Designing a minibinder for ribosomal protein eL22-like 1

The target was ribosomal protein eL22-like 1 from Euteleostomi, a relative of the large ribosomal subunit protein eL22.

Target sequence: MAPSKDKKPKKAWSFTLDLTHPVEDGIFDSVNFEQFLKERIKVNGKTGNLGSIVHIGRLKSKITVSSEKKFSKRYLKYLTKKYLKKNNLRDWLRVVASDKETYELRYFQISQDDESESEE

Starting 75-residue binder: GKKKLRAMRKIVRQFRRQMKHVRKVLRRKLKKELKKPPSKATKKAIAEIIKNNKEFRRLLFNIFLKKMKKVLAAQ

Backbone model:
Amino acid sequence: MAPSKDKKPKKAWSFTLDLTHPVEDGIFDSVNFEQFLKERIKVNGKTGNLGSIVHIGRLKSKITVSSEKKFSKRYLKYLTKKYLKKNNLRDWLRVVASDKETYELRYFQISQDDESESEE
Amino acid sequence: GKKKLRAMRKIVRQFRRQMKHVRKVLRRKLKKELKKPPSKATKKAIAEIIKNNKEFRRLLFNIFLKKMKKVLAAQ
């Protein structure tokens, strides 16, 4: 038995897509988006080639993409924007980095007055 | 009471800001297409822009109504 089990490095790349708002509002299909990611993420230059290298999990309205090979957060943003454009959502939803390893879908709005709650 | 009224005002403010954005998007897209020479393709693009904008306005309004109903039901 190998004693190498005590070395458990984290996966090199893991990112989260938070789809909570548009999913709860009924304008975003997280199941369809998960399938889109499974079909469009390239591994070794080929789509549909995730194998055990890239794992895509969905829990409630969040999708986690984990990869044992080099995988950029920006690539995930690119694919997300492409999906939004394909589904006519690009004008309504923006992809915002809410954390170092997390993107969130937020609605566009005229927002410069958001923190002026004293306007009551 | 006061808590319910405050929640309702927040929902109205959010809806108004979203609708302003929707109008901004419509104006921007229509202006872009109107710069092009008239053509069958341009007419079709304009119709699609208007259709998609109308559909999203309907969705936003339904979201607004759902949120307002939740506040009224919550007491």

The site on the target combined acidic residues (D25, D91) with hydrophobic ones (I27, W92, Y107, F108, I110). On the binder's first helix, R17 and K20 met target I110, H21 hydrogen-bonded to the backbone of target D91, V22 and V25 rested on target W92, and K29 paired with target D91. R6 and R13 reached the target's acidic tail. On the second helix, F56 lay against target I27, W92 and Y107, L59 against target I27, and I63 against target D25.

Every structure and binding effect described here was computed rather than measured. Each step edited the reference, meaning the best binder so far, and was compared with it.

Step 1. Computed for Q18E: weaker binding to the target. Binder Q18 had only grazed target Y107, F108 and Q109, and the variant could not be placed reliably. A negative charge may have been unwelcome beside aromatic rings on an already acidic surface. The edit was dropped.

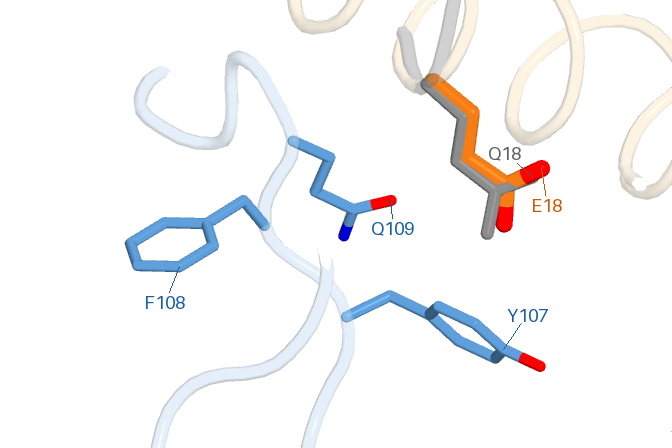
Q18E laid onto the earlier pose near target Y107, F108 and Q109, with the old side chain gray, the new one orange and target residues blue. These views use one predicted model apiece and draw its polar contacts as dashes; some don't hold up in repeat predictions, and the text doesn't count them.

Step 2. Consider N52R. Relative to the reference, it lowered the predicted affinity. Binder N52 had sat in light contact with target N88 and W92, whereas the arginine variant had no dependable pose. The longer, charged side chain may have fitted poorly there, and N52 stayed.

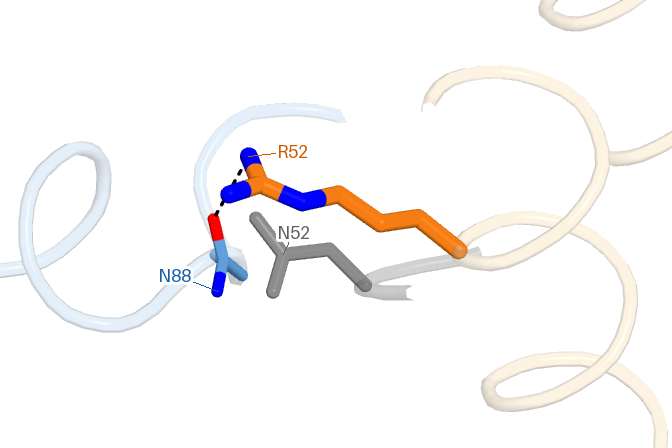
N52R beside target N88.

Step 3. The H21R+L60F variant outperformed the reference in predicted binding. Binder R21 kept the histidine's hydrogen bond to the target D91 backbone and its packing on F108, but not on Q109. L60 had made no steady contact, while F60 reached target W92 and Y107. Binder F56 traded target Y107 for L89, and Q18 settled against target I110. The added ring plausibly filled out the aromatic cluster, although neither edit was tested alone. Both were carried forward.

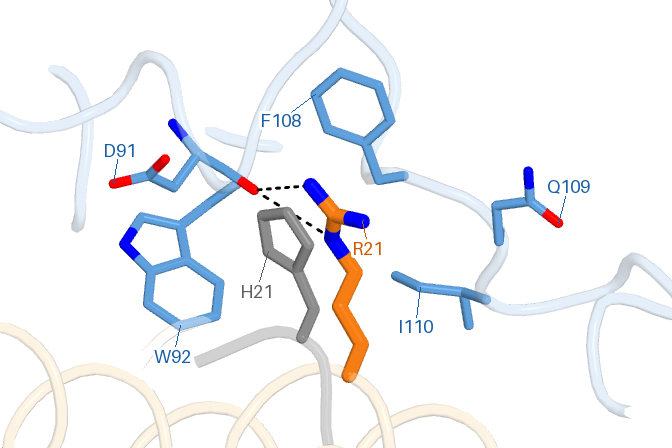
H21R with target D91, W92, F108, Q109 and I110.

Step 4. Computed for R28D+F56L: much weaker binding. In the reference, binder R28 formed a salt bridge with target D91, and F56 covered target I27, L89 and W92. The variant yielded no trustworthy pose. Either charge repulsion from the aspartate or the loss of the ring could have been responsible, and both edits were discarded.

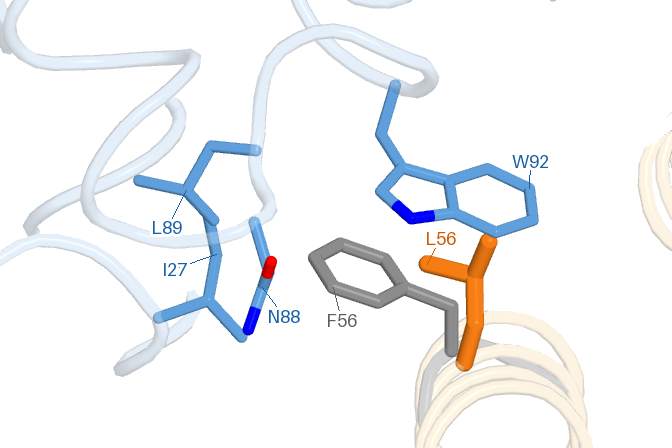
F56L laid onto the earlier pose among target I27, N88, L89 and W92.

Step 5. Consider Q14W+F60L. The predicted affinity fell below that of the reference, and the binder's placement became uncertain. Binder Q14 had merely brushed target I110, while F60 had packed on target W92 and Y107. The result was consistent with a useful ring at position 60, but the bulky new tryptophan could also have interfered. Neither edit was kept.

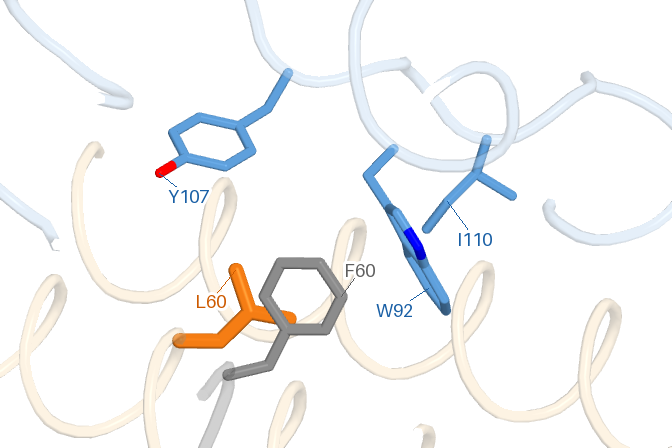
F60L with target W92, Y107 and I110.

Step 6. The K24R variant surpassed the reference in modelled binding. Neither lysine nor arginine touched the target steadily from this first-helix position. The pose shifted, however, and binder L59 gained packing on target Y107. The benefit may have been indirect, since no contact of R24 itself explained it. This variant became the reference.

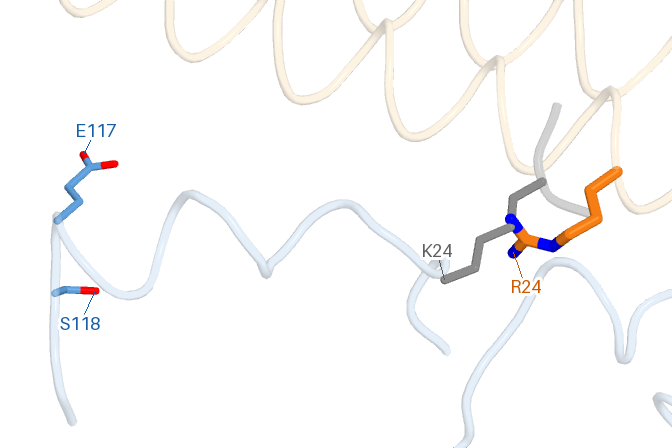
K24R with target E117 and S118.

Step 7. Computed for R21Q+F56L: far weaker binding, with no reliable pose. Binder R21 had hydrogen-bonded to the target D91 backbone and leaned on F108, while F56 had covered target I27, L89 and W92. F56L had now appeared in two large losses, which cast suspicion on the smaller side chain, but each time an arginine had been replaced too. The reference stood.

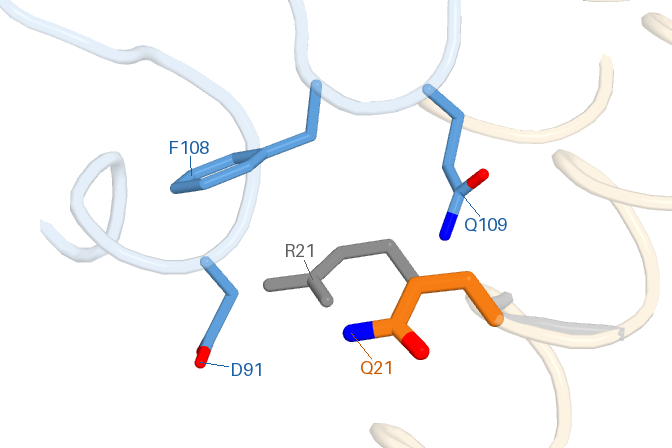
R21Q laid onto the earlier pose near target D91, F108 and Q109.

Step 8. Consider K67H. It sharply lowered the predicted affinity and left the pose unresolved. Binder K67, on the second helix, had made only glancing contact with target I110, too little to explain so large an effect. Histidine is shorter and mostly uncharged, so reach or positive charge may have mattered near this acidic site. The lysine was retained.

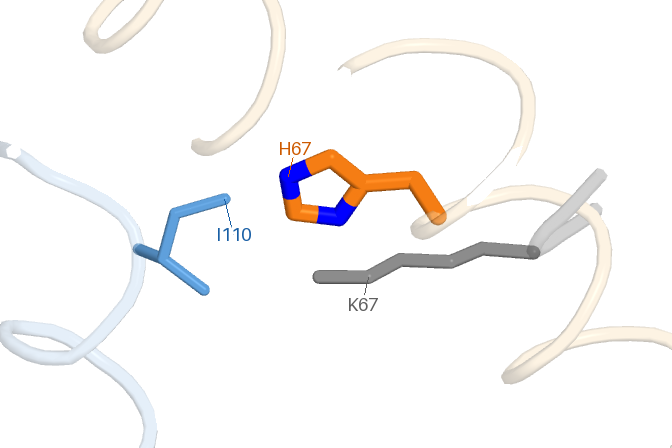
K67H laid onto the earlier pose near target I110.

Step 9. The F56W+K66M variant was predicted to bind better than the reference. Binder W56 covered the same target residues as the phenylalanine (I27, L89 and W92), and position 66 made no steady contact before or after. The pose shifted: binder R21 gained packing on target W92, N52 lost a hydrogen bond to that residue, and L59 left target Y107. The larger ring may have filled the hydrophobic patch better, though K66M could have contributed. Both edits were kept.

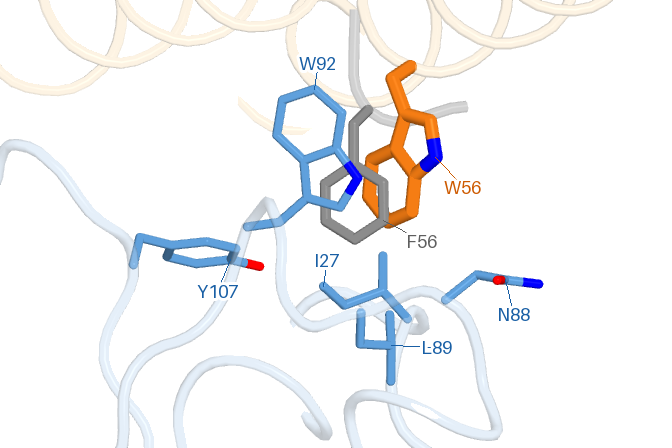
F56W among target I27, N88, L89, W92 and Y107.

Step 10. Computed for V25L: weaker binding. Binder L25 packed on target D91 and W92 just as the valine had, so the contacts did not explain the loss. Perhaps the space suited the more compact side chain. The valine stayed.

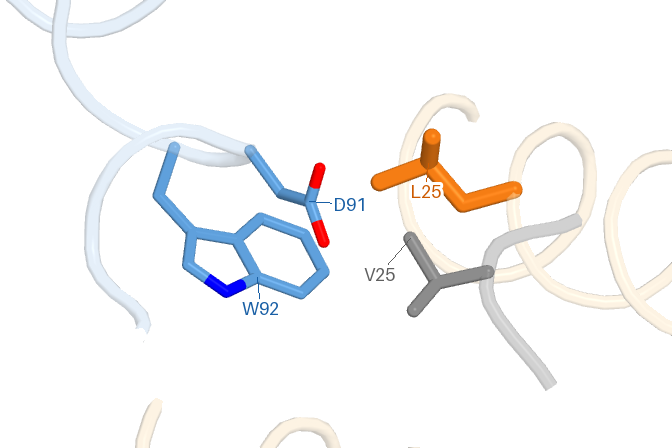
V25L against target D91 and W92.

Step 11. Consider R21E+R28Q. The predicted affinity dropped steeply, and no dependable pose emerged. Both binder arginines had engaged target D91, R21 through its backbone and R28 through a salt bridge, and R21 had also packed on target W92 and F108. Making one acidic and the other neutral probably undermined the charge match, though their shares could not be separated. Both edits were set aside.

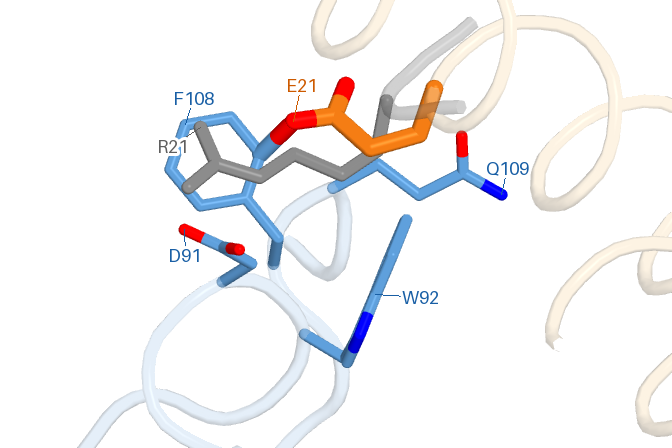
R21E with target D91, W92, F108 and Q109.

Step 12. The R17N variant outperformed the reference in computed binding. Binder R17 had by then been forming a salt bridge with D113 in the target's tail. N17 instead hydrogen-bonded to the backbone of target F108 and I110 and packed on Q109, while binder K20 gained contact with target I110. A short amide can both donate and accept hydrogen bonds, and it probably held this loop more precisely than a long, flexible arginine. The edit was carried forward.

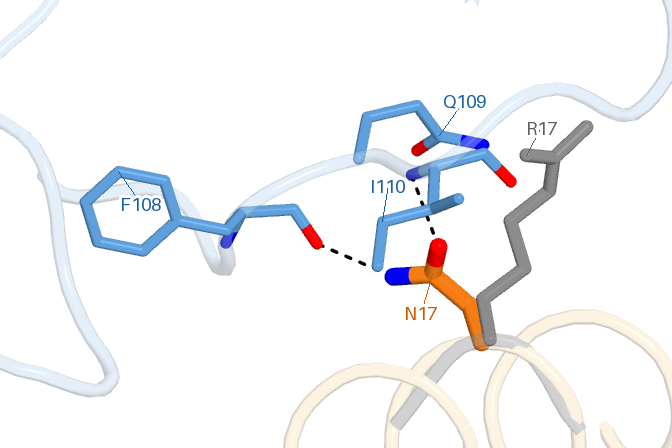
R17N with target F108, Q109 and I110, the old binder laid onto the new pose.

Step 13. Computed for V25L on the updated reference: weaker binding again. Either binder side chain rested on target D91 and W92, leaving the cause unclear, but the repeat suggested that the preference for valine did not depend on position 17. The edit was dropped.

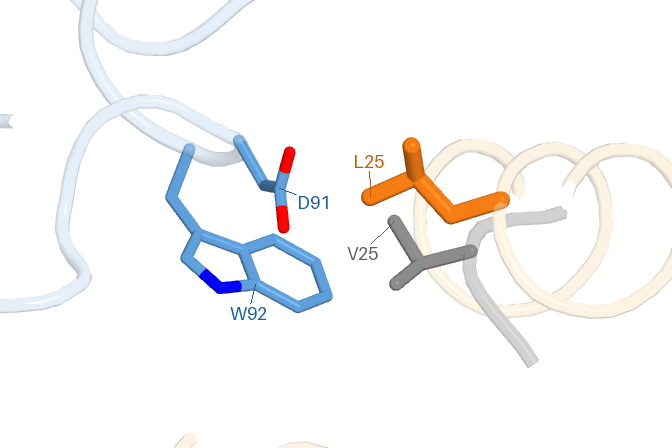
V25L beside target D91 and W92.

Step 14. Consider Q18M+K31R. The predicted affinity was neither appreciably raised nor lowered. Binder Q18 had skimmed target Y107, and M18 packed on both Y107 and W92, while position 31 had no steady contact in either form. The extra hydrophobic contact brought no evident gain, and the reference was unchanged.

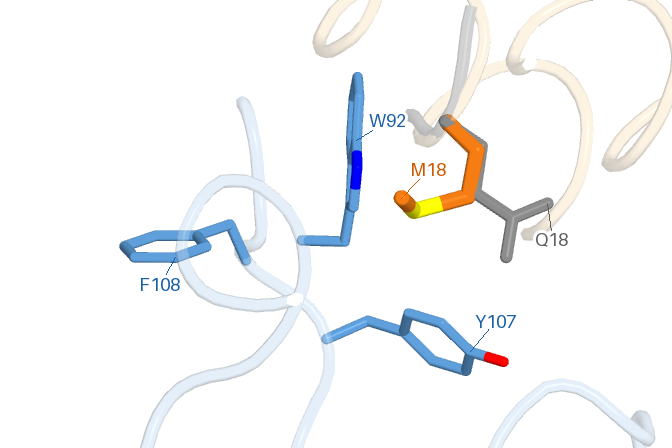
Q18M with target W92, Y107 and F108.

Step 15. The K10R+Q18M variant roughly matched the reference in predicted binding. Binder M18 packed on target Y107, this time without W92. The exchange at position 10 preserved the charge and involved no lasting target contact. Neither edit was adopted.

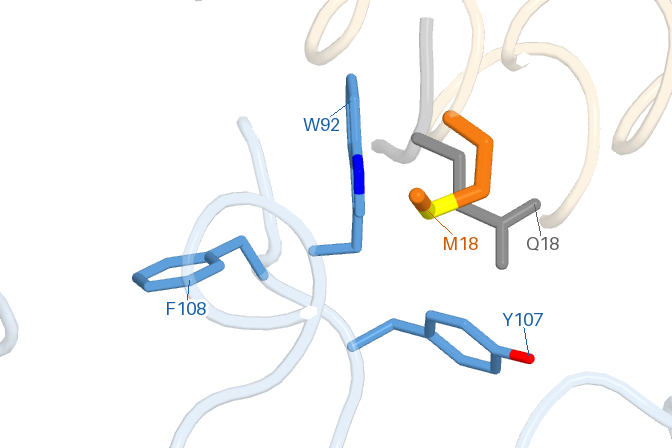
Q18M near target W92, Y107 and F108.

Step 16. Computed for N17F: weaker binding. Binder F17 packed on target F108, Q109, I110 and D114, but its ring could not make the asparagine's hydrogen bonds. Binder K20 and R21 also lost contact with target I110, and R21 with target W92. Specific bonds to the loop backbone seemed to be worth more than broad packing, so N17 remained.

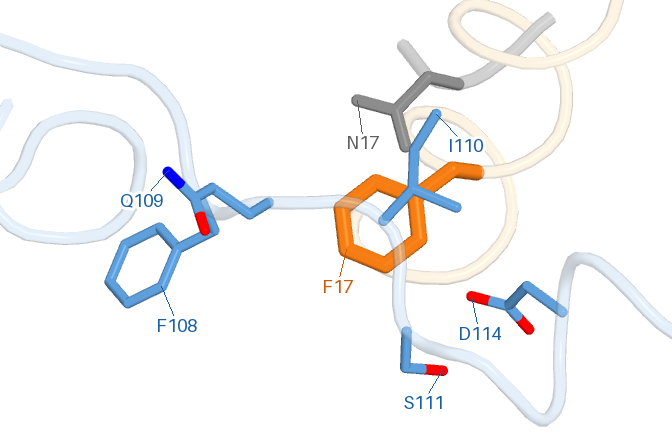
N17F with target F108, Q109, I110, S111 and D114.

Step 17. Consider V25L+F61N. The predicted affinity was greatly lowered. Binder L25 still touched target D91 and W92, position 61 had no steady target contact in either form, and N17 lost its packing on target Q109. Because the loss exceeded that of V25L alone, F61N probably added to it, perhaps by weakening the second helix or the binder's own packing. Both edits were discarded.

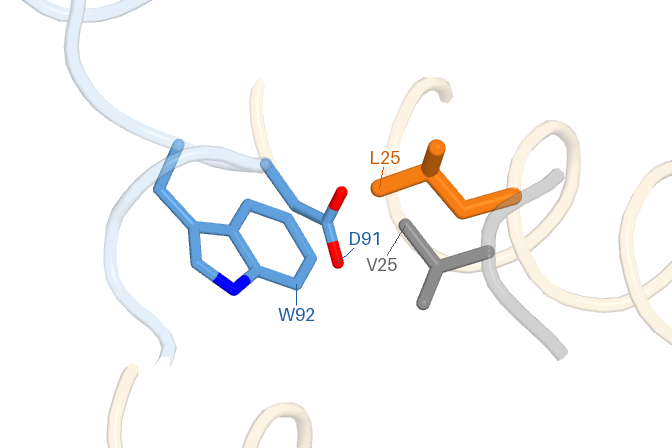
V25L with target D91 and W92.

Step 18. The Q18M variant paralleled the reference in modelled binding. Binder M18 again turned a faint contact with target Y107 into packing, without benefit. This suggested that K31R and K10R had also been roughly neutral, rather than masking a gain. Q18 stayed.

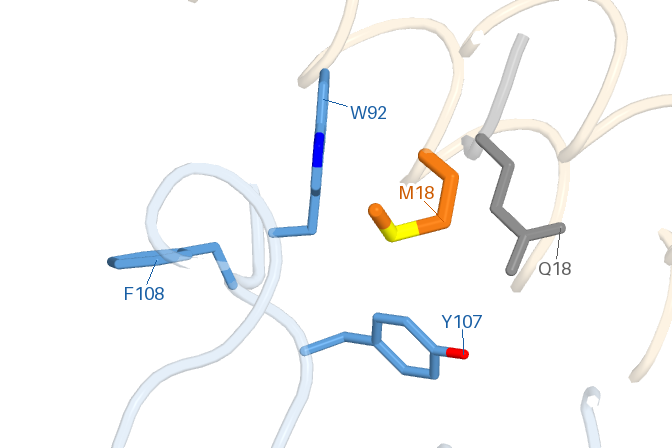
Q18M beside target W92, Y107 and F108.

Step 19. Computed for V25L+K43R: much weaker binding, and the complex could not be modelled with confidence. Binder V25 had packed on target D91 and W92, while K43, on the second helix, had made no steady contact. V25L presumably accounted for part of the loss, but the contacts did not explain the rest. Neither edit was kept.

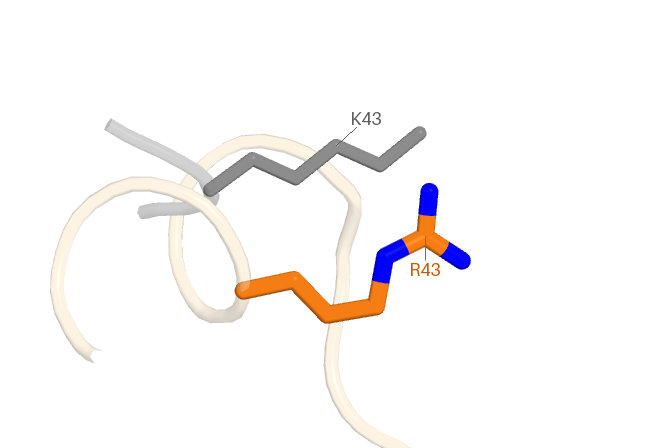
K43R laid onto the earlier pose, with no target residue close enough to be drawn.

The best design was the reference from step 12, carrying R17N+H21R+K24R+F56W+L60F+K66M. It was predicted to bind far better than the starting binder, with a confidently modelled interface.

Final sequence: GKKKLRAMRKIVRQFRNQMKRVRRVLRRKLKKELKKPPSKATKKAIAEIIKNNKEWRRLFFNIFLMKMKKVLAAQ

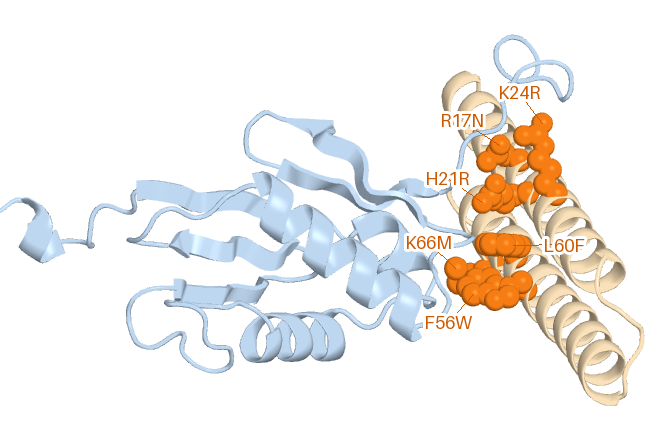
The final complex, with the target pale blue, the binder pale orange and side chains that differ from the start as orange spheres.

The predictions favored aromatic side chains around target W92: binder W56, which also covered target I27 and L89, and F60, which also met Y107, though both arrived alongside other edits. Binder V22 and a compact V25 completed that packing, while L59 and I63 lay on target I27 and D25. At the target's F108 to I110 loop, they favored a short amide, binder N17, bonded to the backbone, with K20, R21 and R24 resting on I110 in the final model. Near the target's acidic residues they favored long, positive side chains: binder R21, R28 and K29 at D91, and K67, which ended up salt-bridged to D25.

The predictions argued against glutamate at binder position 18, phenylalanine at 17, leucine at 25, arginine at 52 and histidine at 67, while methionine at 18 offered nothing extra. On the less direct evidence of paired edits, they also disfavored replacing the rings at 56, 60 and 61 or removing the positive charges at 21 and 28.